# Fitting a nanobody to a LysR family regulator

A surface that mixes charged side chains, hydrophobic patches and exposed backbone sets a binder a chemical problem: how to cover the nonpolar parts without stranding the polar ones. Here that surface belongs to a LysR family transcriptional regulator from Gammaproteobacteria, possibly just one domain of it. All structures and binding outcomes below are computed predictions, not assay measurements.

Target sequence: MRDDLNAIPVFVTVVESGNFASAAAILHVTRSAVGKTIARLEARLGVALFQRTTRRQLLTEEGEQFYLQCREALERIREAEETLPARQR

Starting nanobody: QVQLVESGGGLVQAGGSLRLSCAASGRTDNIIMIGWFRQAPGKERDIVAAILSYAGFRYYADSVKGRFTISRDNAKNTVYLQMNSLKPEDTAVYYCNANTISRSGGALSDSWGQGTQVTVSS

Predicted starting complex, target first:
Amino acid sequence: MRDDLNAIPVFVTVVESGNFASAAAILHVTRSAVGKTIARLEARLGVALFQRTTRRQLLTEEGEQFYLQCREALERIREAEETLPARQR
Amino acid sequence: QVQLVESGGGLVQAGGSLRLSCAASGRTDNIIMIGWFRQAPGKERDIVAAILSYAGFRYYADSVKGRFTISRDNAKNTVYLQMNSLKPEDTAVYYCNANTISRSGGALSDSWGQGTQVTVSS
């Protein structure tokens, strides 16, 4: 079953790049695909991660907490991958 | 609360090089992304290159890969964009942008420089 984008890296990239369009460029996907991935993530979690303003992508309080935890989790995964002997090849 | 000042733009012939600088001041420890955008006349502002806090990842737009290099001097709080093999299509106003995350309520904020013009003549 294709959920197509791992939602966590997508969410972190939207937060750090500041908007859906920049995240789409960084991830080499469409803006629509980014939006759908975020919507599915919010539905799955039962909370809004971004405020519903049209001017900017602002985080809710839940969004901030989730971002910080997700960034830490992704960093730990990356660190684990980097300890493997073949990772730079 | 981050202030950004760009420099290094100008007029250059096709095939030439320029180096843009973006000096950041203020609350720079909260920066989660810093990078360069450009806007050609009549077009939207597009991302060119960025350094993301997530894993120190450097992104480049496809149109500039292999020609542009983003780098950061943390001691000077300055980000550089080295632009080589410039083409007329690179003509635009180049903006430095930094995104920060506030600890007070989780708000993202961005800061933009005023822009520096890059003009590439054929």

Numbering runs sequentially along each chain, without an antibody scheme. Initially, the binder's CDR1 and CDR2 loops gather around the target's Glu16, while CDR3 reaches target Arg56, Leu59, Glu64 and Tyr67. Each mutant is compared with the working design, the best so far.

## His52, Trp59 and Glu109

Problem: How does the binder fare with histidine in place of Leu52, tryptophan in place of Tyr59 and glutamate in place of Ser109?

Solution: The mutant is predicted to be harmful and is set aside. In CDR2, Leu52 rests against target Glu16 and Ile26, and Tyr59 against Ala25 and Ile26; CDR3's Ser109 grazes target Arg56. Added polarity or bulk may disturb the Ile26 patch, but the mutant has no reliable pose to show this.

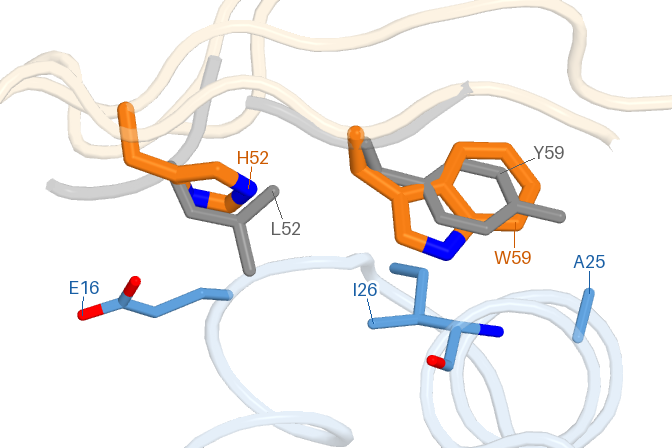
Histidine in place of Leu52 and tryptophan in place of Tyr59, overlaid on the earlier pose near target Glu16, Ala25 and Ile26, with old side chains gray, new ones orange and target residues blue. Here and below, any dashes link polar atoms that lie close in one sampled model; the text goes by what most predictions agree on, which may be fewer bonds.

## Trp53, Tyr55 and Met108

Problem: What follows from tryptophan in place of Ser53, tyrosine in place of Ala55 and methionine in place of Leu108?

Solution: These substitutions are predicted to be harmful. Binder Ser53 hydrogen-bonds to target Arg71 and, through its backbone, Glu16. Ala55 meets target Arg78, and Leu108 covers target Val15 and Leu59. Two new rings could crowd CDR2, though the mutant's placement is too uncertain to tell.

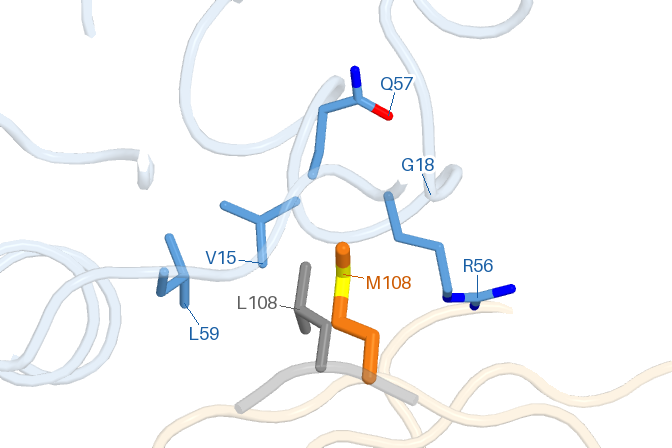
Methionine in place of Leu108, near target Val15, Gln57 and Leu59.

## Glu109 and Tyr110

Problem: What happens in CDR3 with glutamate in place of Ser109 and tyrosine in place of Asp110?

Solution: The pair is predicted to be helpful and enters the working design. Binder Asp110's salt bridge to target Arg56 gives way to a tyrosine that lies against Gly18 and Arg56 and hydrogen-bonds to the backbone of Gly18 and Gln57. That broader contact plausibly outweighs the lost charge pair. Glu109, like the serine, only brushes Arg56, and its share is unknown.

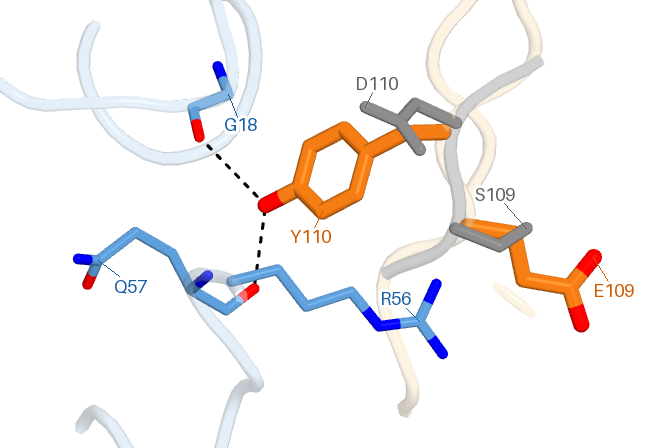
Glutamate in place of Ser109 and tyrosine in place of Asp110, beside target Gly18, Arg56 and Gln57.

## Phe52 and Glu107

Problem: How does the binder respond to phenylalanine in place of Leu52 and glutamate in place of Ala107?

Solution: The predicted effect is harmful. Phe52 adds target Ser17 to the leucine's contacts, and Glu107 makes a backbone hydrogen bond to target Glu64 where alanine had no steady partner. However, binder Ser53 and Tyr54 lose their backbone bonds to Glu16, and Ile32 leaves target Val15. The larger ring may displace its neighbours.

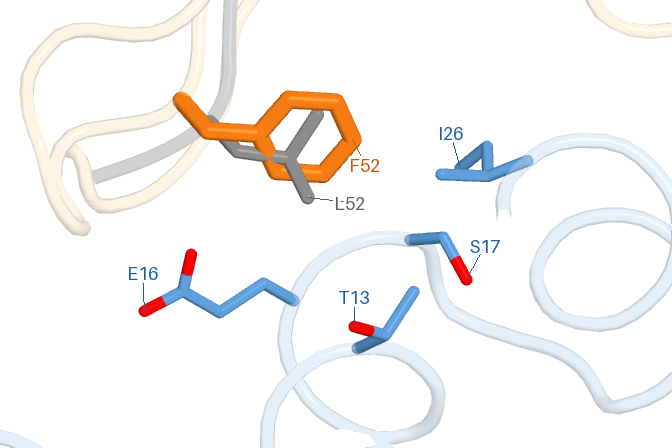
Phenylalanine in place of Leu52, among target Thr13, Glu16, Ser17 and Ile26.

## Ser55 and Ser105

Problem: What comes of serine in place of Ala55 and serine in place of Gly105?

Solution: Small as they are, the substitutions are predicted to be very harmful. Binder Ala55 touches target Arg78, while Gly105 in CDR3 skims target Glu64. The mutant finds no dependable pose, and these modest contacts do not explain so large a loss.

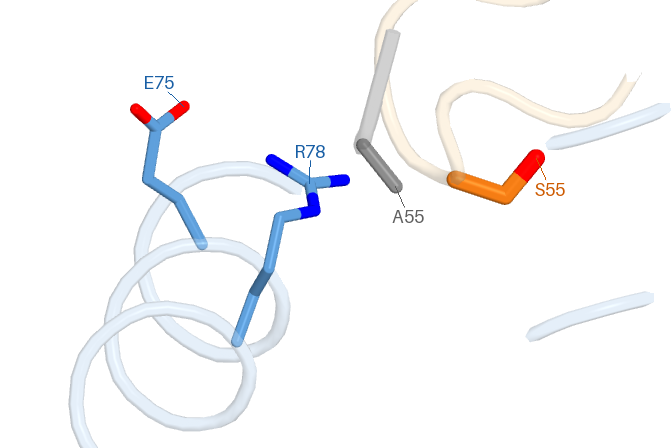
Serine in place of Ala55, near target Glu75 and Arg78.

## Met34 and Phe52

Problem: What is the effect of methionine in place of Ile34 with phenylalanine in place of Leu52?

Solution: This mutant is also predicted to be harmful, and its position on the target is unresolved. Ile34, in CDR1, has no steady target contact to lose. Both mutants carrying Phe52 fall behind, suggesting that leucine fits better against target Glu16 and Ile26, although neither isolates the substitution.

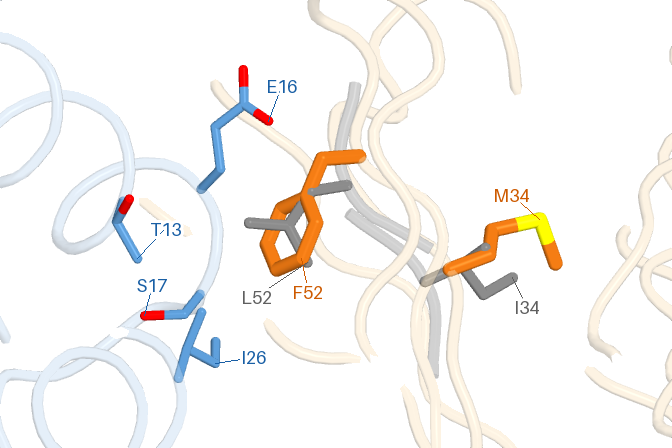
Methionine in place of Ile34 and phenylalanine in place of Leu52, with target Glu16, Ser17 and Ile26.

## Gly104, Glu107 and Ser110

Problem: How does CDR3 take glycine in place of Ser104, glutamate in place of Ala107 and serine in place of Tyr110?

Solution: Together they are predicted to be helpful, and all are kept. Ser110 gives up the tyrosine's contacts, while positions 104 and 107, previously without steady partners, lightly touch target Glu64 and Leu58 respectively. Binder Gly106 gains a backbone-to-backbone hydrogen bond with target Leu59, Ser53 adds a bond to Glu16, and Tyr54 settles against Glu16. Glycine's flexibility may let the loop seat better. Evidently Tyr110 is dispensable here.

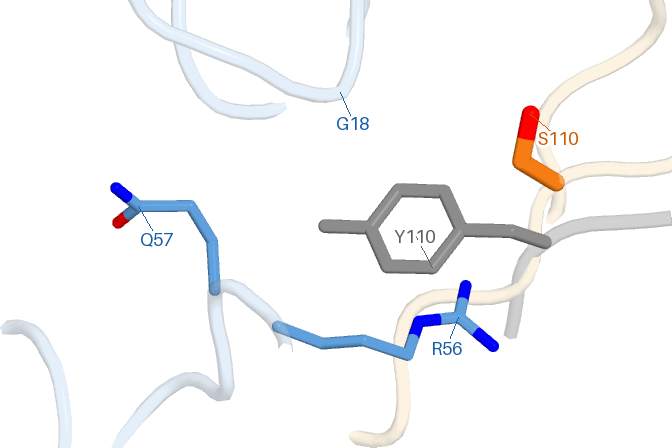
Serine in place of Tyr110, near target Gly18, Arg56 and Gln57.

## His52 and Phe108

Problem: What results from histidine in place of Leu52 and phenylalanine in place of Leu108?

Solution: The combination is predicted to be severely harmful. Binder Leu52 now lies against target Thr13 and Glu16. Leu108 nestles among target Val15, Gln57 and Leu59, with a backbone bond to Arg56. Flat rings may fit poorly where branched leucines sit, but no trustworthy pose emerges to confirm it.

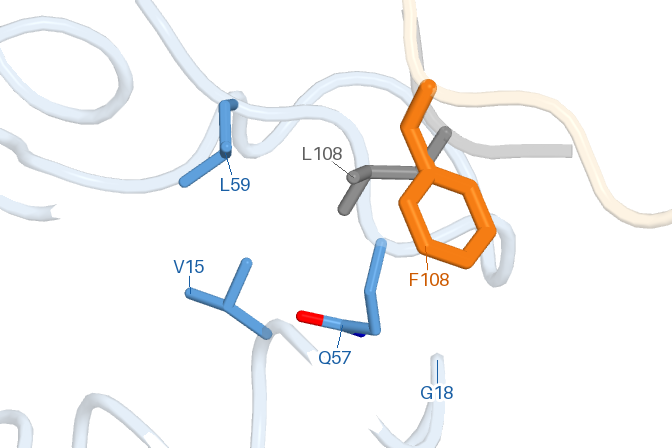
Phenylalanine in place of Leu108, by target Val15, Gln57 and Leu59.

## Trp55 and Arg106

Problem: How does the design fare with tryptophan in place of Ala55 and arginine in place of Gly106?

Solution: Prediction marks the pair as harmful. Trp55 trades target Arg78 for Leu74. Arg106 keeps the backbone bond to target Leu59 and spreads over Leu59, Thr60, Glu61 and Glu64, but loses glycine's bond to Glu64. Binder Ser53 also loses bonds to Glu16 and Arg71, and Tyr54 its packing on Glu16. The added bulk seems to cost well-placed hydrogen bonds.

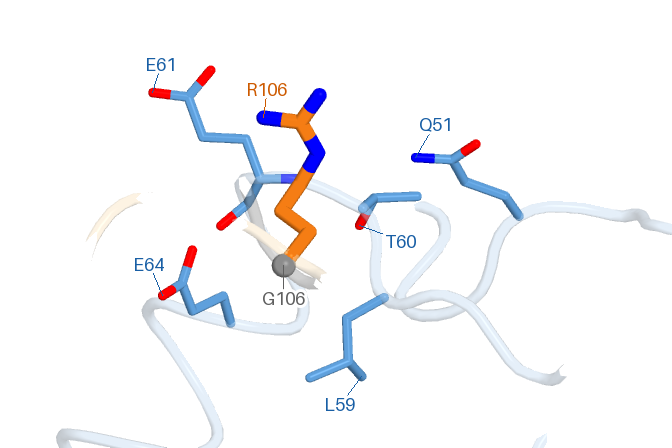
Arginine in place of Gly106, alongside target Leu59, Thr60, Glu61 and Glu64.

## Leu101 and Glu102

Problem: What does CDR3 make of leucine in place of Ile101 and glutamate in place of Ser102?

Solution: Both are carried forward, as the mutant is predicted to be helpful. Leu101 preserves the hydrophobic contact with target Tyr67. Glu102 just reaches target Glu64, where serine had no stable contact, and binder Arg103 now leans on target Leu68. Two acids meeting is an unlikely benefit, so the new packing is the more plausible cause.

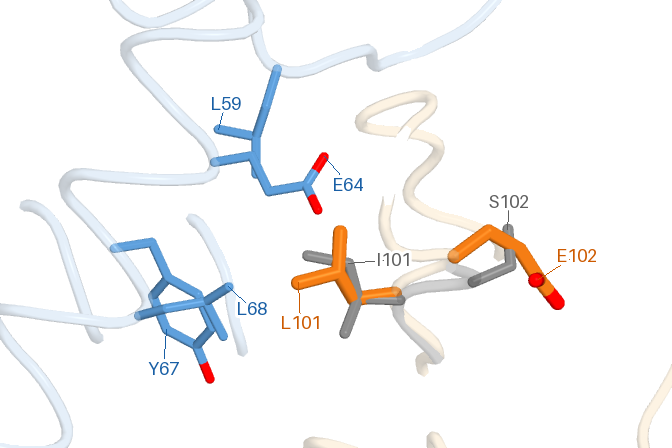
Leucine in place of Ile101 and glutamate in place of Ser102, near target Glu64, Tyr67 and Leu68.

## Gln57 and Asp106

Problem: What happens to the binder with glutamine in place of Phe57 and aspartate in place of Gly106?

Solution: The change is predicted to be harmful. CDR2's position 57 loses a faint contact with target Ile26. Asp106 forfeits glycine's bonds to target Leu59 and Glu64, merely skimming Gln51, Leu58 and Leu59. Binder Leu108 slips off Leu59, and Leu52 and Ser53 each lose a Glu16 contact. Aspartate may be both too large and too negative so near Glu64.

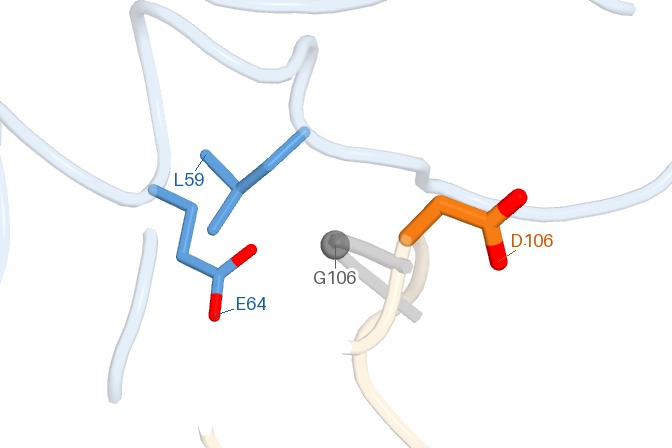
Aspartate in place of Gly106, beside target Leu59 and Glu64.

## Arg57 and Ser105

Problem: What follows from arginine in place of Phe57 and serine in place of Gly105?

Solution: This pair is predicted to be helpful and joins the working design. Binder Arg57 has no steady partner, and Ser105 adds target Leu58 to glycine's glancing contacts with Leu59 and Glu64. Binder Leu52 moves from target Glu16 to Ile26, and Ser53 loses one bond to Glu16. These shifts offer no clear explanation. Ser105 also appeared in a much poorer mutant, so its companions or surroundings matter.

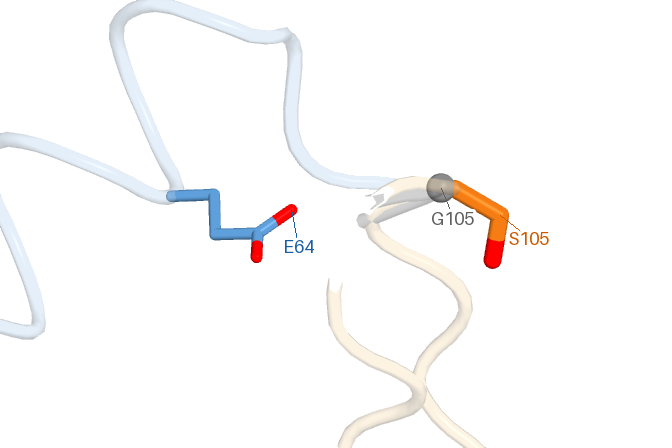
Serine in place of Gly105, near target Glu64.

## Gly53 and Asp110

Problem: How does the binder respond to glycine in place of Ser53 and aspartate in place of Ser110?

Solution: The substitutions are predicted to be harmful. Gly53 retains the backbone bond to target Glu16 but, lacking a hydroxyl, drops the bond to Arg71. Position 110 has no steady contact either way, so the original salt bridge does not return. The missing Arg71 bond is the likelier cause.

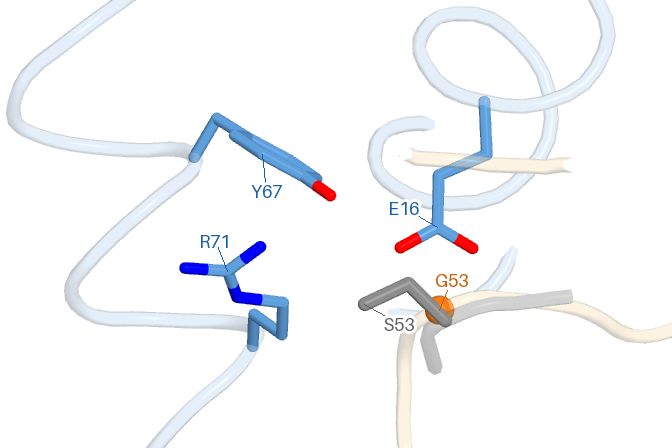
Glycine in place of Ser53, with target Glu16, Tyr67 and Arg71.

## Gln99 and Asp106

Problem: What comes of glutamine in place of Asn99 and aspartate in place of Gly106?

Solution: A strongly harmful effect is predicted. In CDR3, Asn99 hydrogen-bonds to the backbone of target Glu16 and Ser17; glutamine, one carbon longer, only rests against Ser17 and Gly18. Asp106 again loses both backbone bonds. Binder Arg103 leaves target Leu68 and Leu108 leaves Gln57, while Ile32 gains Tyr67 and Leu101 gains Glu64. The new packing apparently cannot replace two polar anchors.

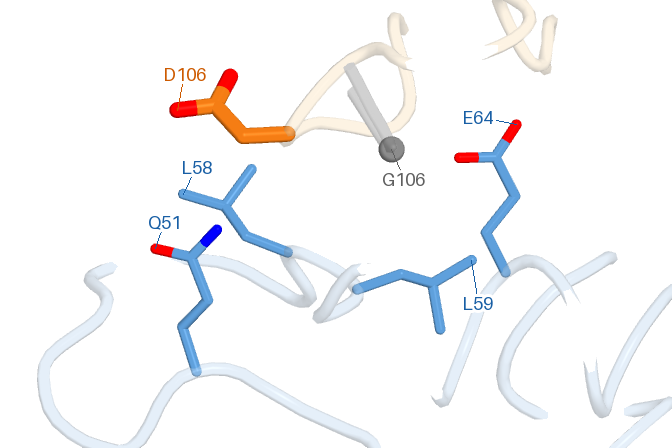
Aspartate in place of Gly106, near target Gln51, Leu58, Leu59 and Glu64.

## Lys54 and Ile106

Problem: What is the effect of lysine in place of Tyr54 and isoleucine in place of Gly106?

Solution: This mutant is predicted to be very harmful. Binder Tyr54 covers target Val12 and Leu74 and bonds through its backbone to Glu16, whereas lysine only grazes Glu75. Binder Ser53 loses its Glu16 and Arg71 bonds too. Ile106 holds the bond to target Leu59 but not Glu64. Removing the ring from its hydrophobic patch probably loosens CDR2, though both substitutions may contribute.

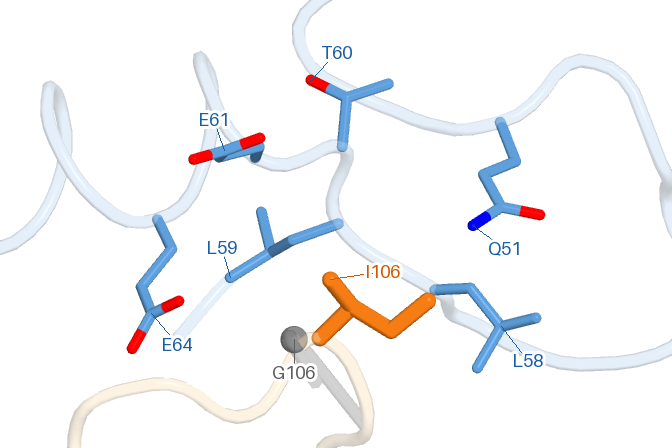
Isoleucine in place of Gly106, near target Leu58, Leu59, Glu61 and Glu64.

## Gln55 and Asn59

Problem: How does CDR2 take glutamine in place of Ala55 and asparagine in place of Tyr59?

Solution: The pair is predicted to be harmless but no real gain, so the working design stands. Gln55 keeps target Arg78, adds packing on Leu74 and hydrogen-bonds to its backbone. Asn59 keeps target Ile26 but loses Ala25. Binder Leu52 and Ser53 regain Glu16 contacts, and binder Asp62 bonds to target His28. Gains and losses may roughly cancel.

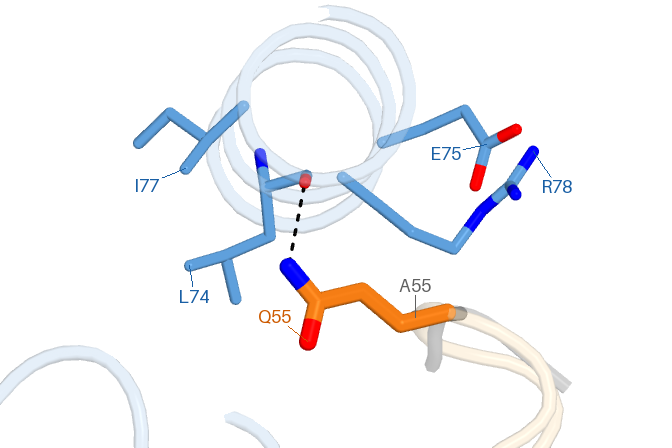
Glutamine in place of Ala55, near target Leu74, Glu75 and Arg78.

## The final design

The best design is the mutant that introduced Arg57 and Ser105. It also carries Leu101, Glu102, Gly104, Glu107, Glu109 and Ser110. It is predicted to be far better than the start, with a confidently modelled interface.

Final sequence: QVQLVESGGGLVQAGGSLRLSCAASGRTDNIIMIGWFRQAPGKERDIVAAILSYAGRRYYADSVKGRFTISRDNAKNTVYLQMNSLKPEDTAVYYCNANTLERGSGELESSWGQGTQVTVSS

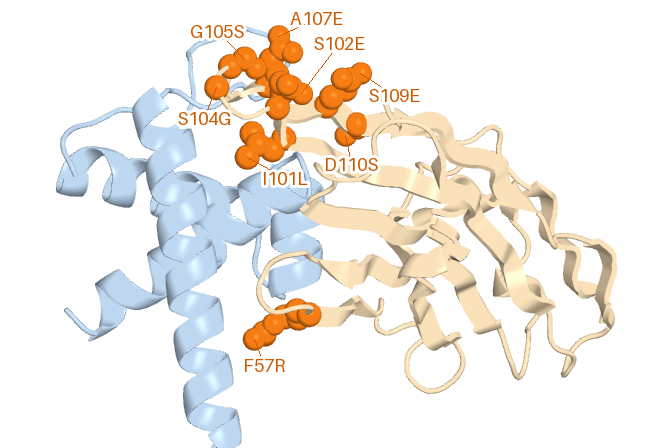
The final complex, with the target pale blue, the binder pale orange and side chains that differ from the start as orange spheres.

## What this target wants

The predictions favor short polar side chains at the hydrogen-bonding anchors: binder Asn99 for the backbone of target Glu16 and Ser17, and Ser53 for target Arg71. They favor glycine at binder position 106, whose backbone bonds to target Leu59 and Glu64; every replacement tried loses the Glu64 bond.

Around these anchors, they favor fitted hydrophobic groups: binder Tyr54 on target Val12 and Leu74, Leu52 on Ile26, Leu108 on Val15 and Leu59, and Leu101 on Tyr67. CDR1's Ile32 and Met33 cover target Val15 to Ser17 but were never varied. Binder positions 57 and 110 need no steady contact.

The predictions discourage rings at binder positions 52 and 108, added side chains at 106, a longer amide at 99, and extra packing bought at the expense of the anchoring bonds. Because every mutant combines substitutions, these preferences remain inferences.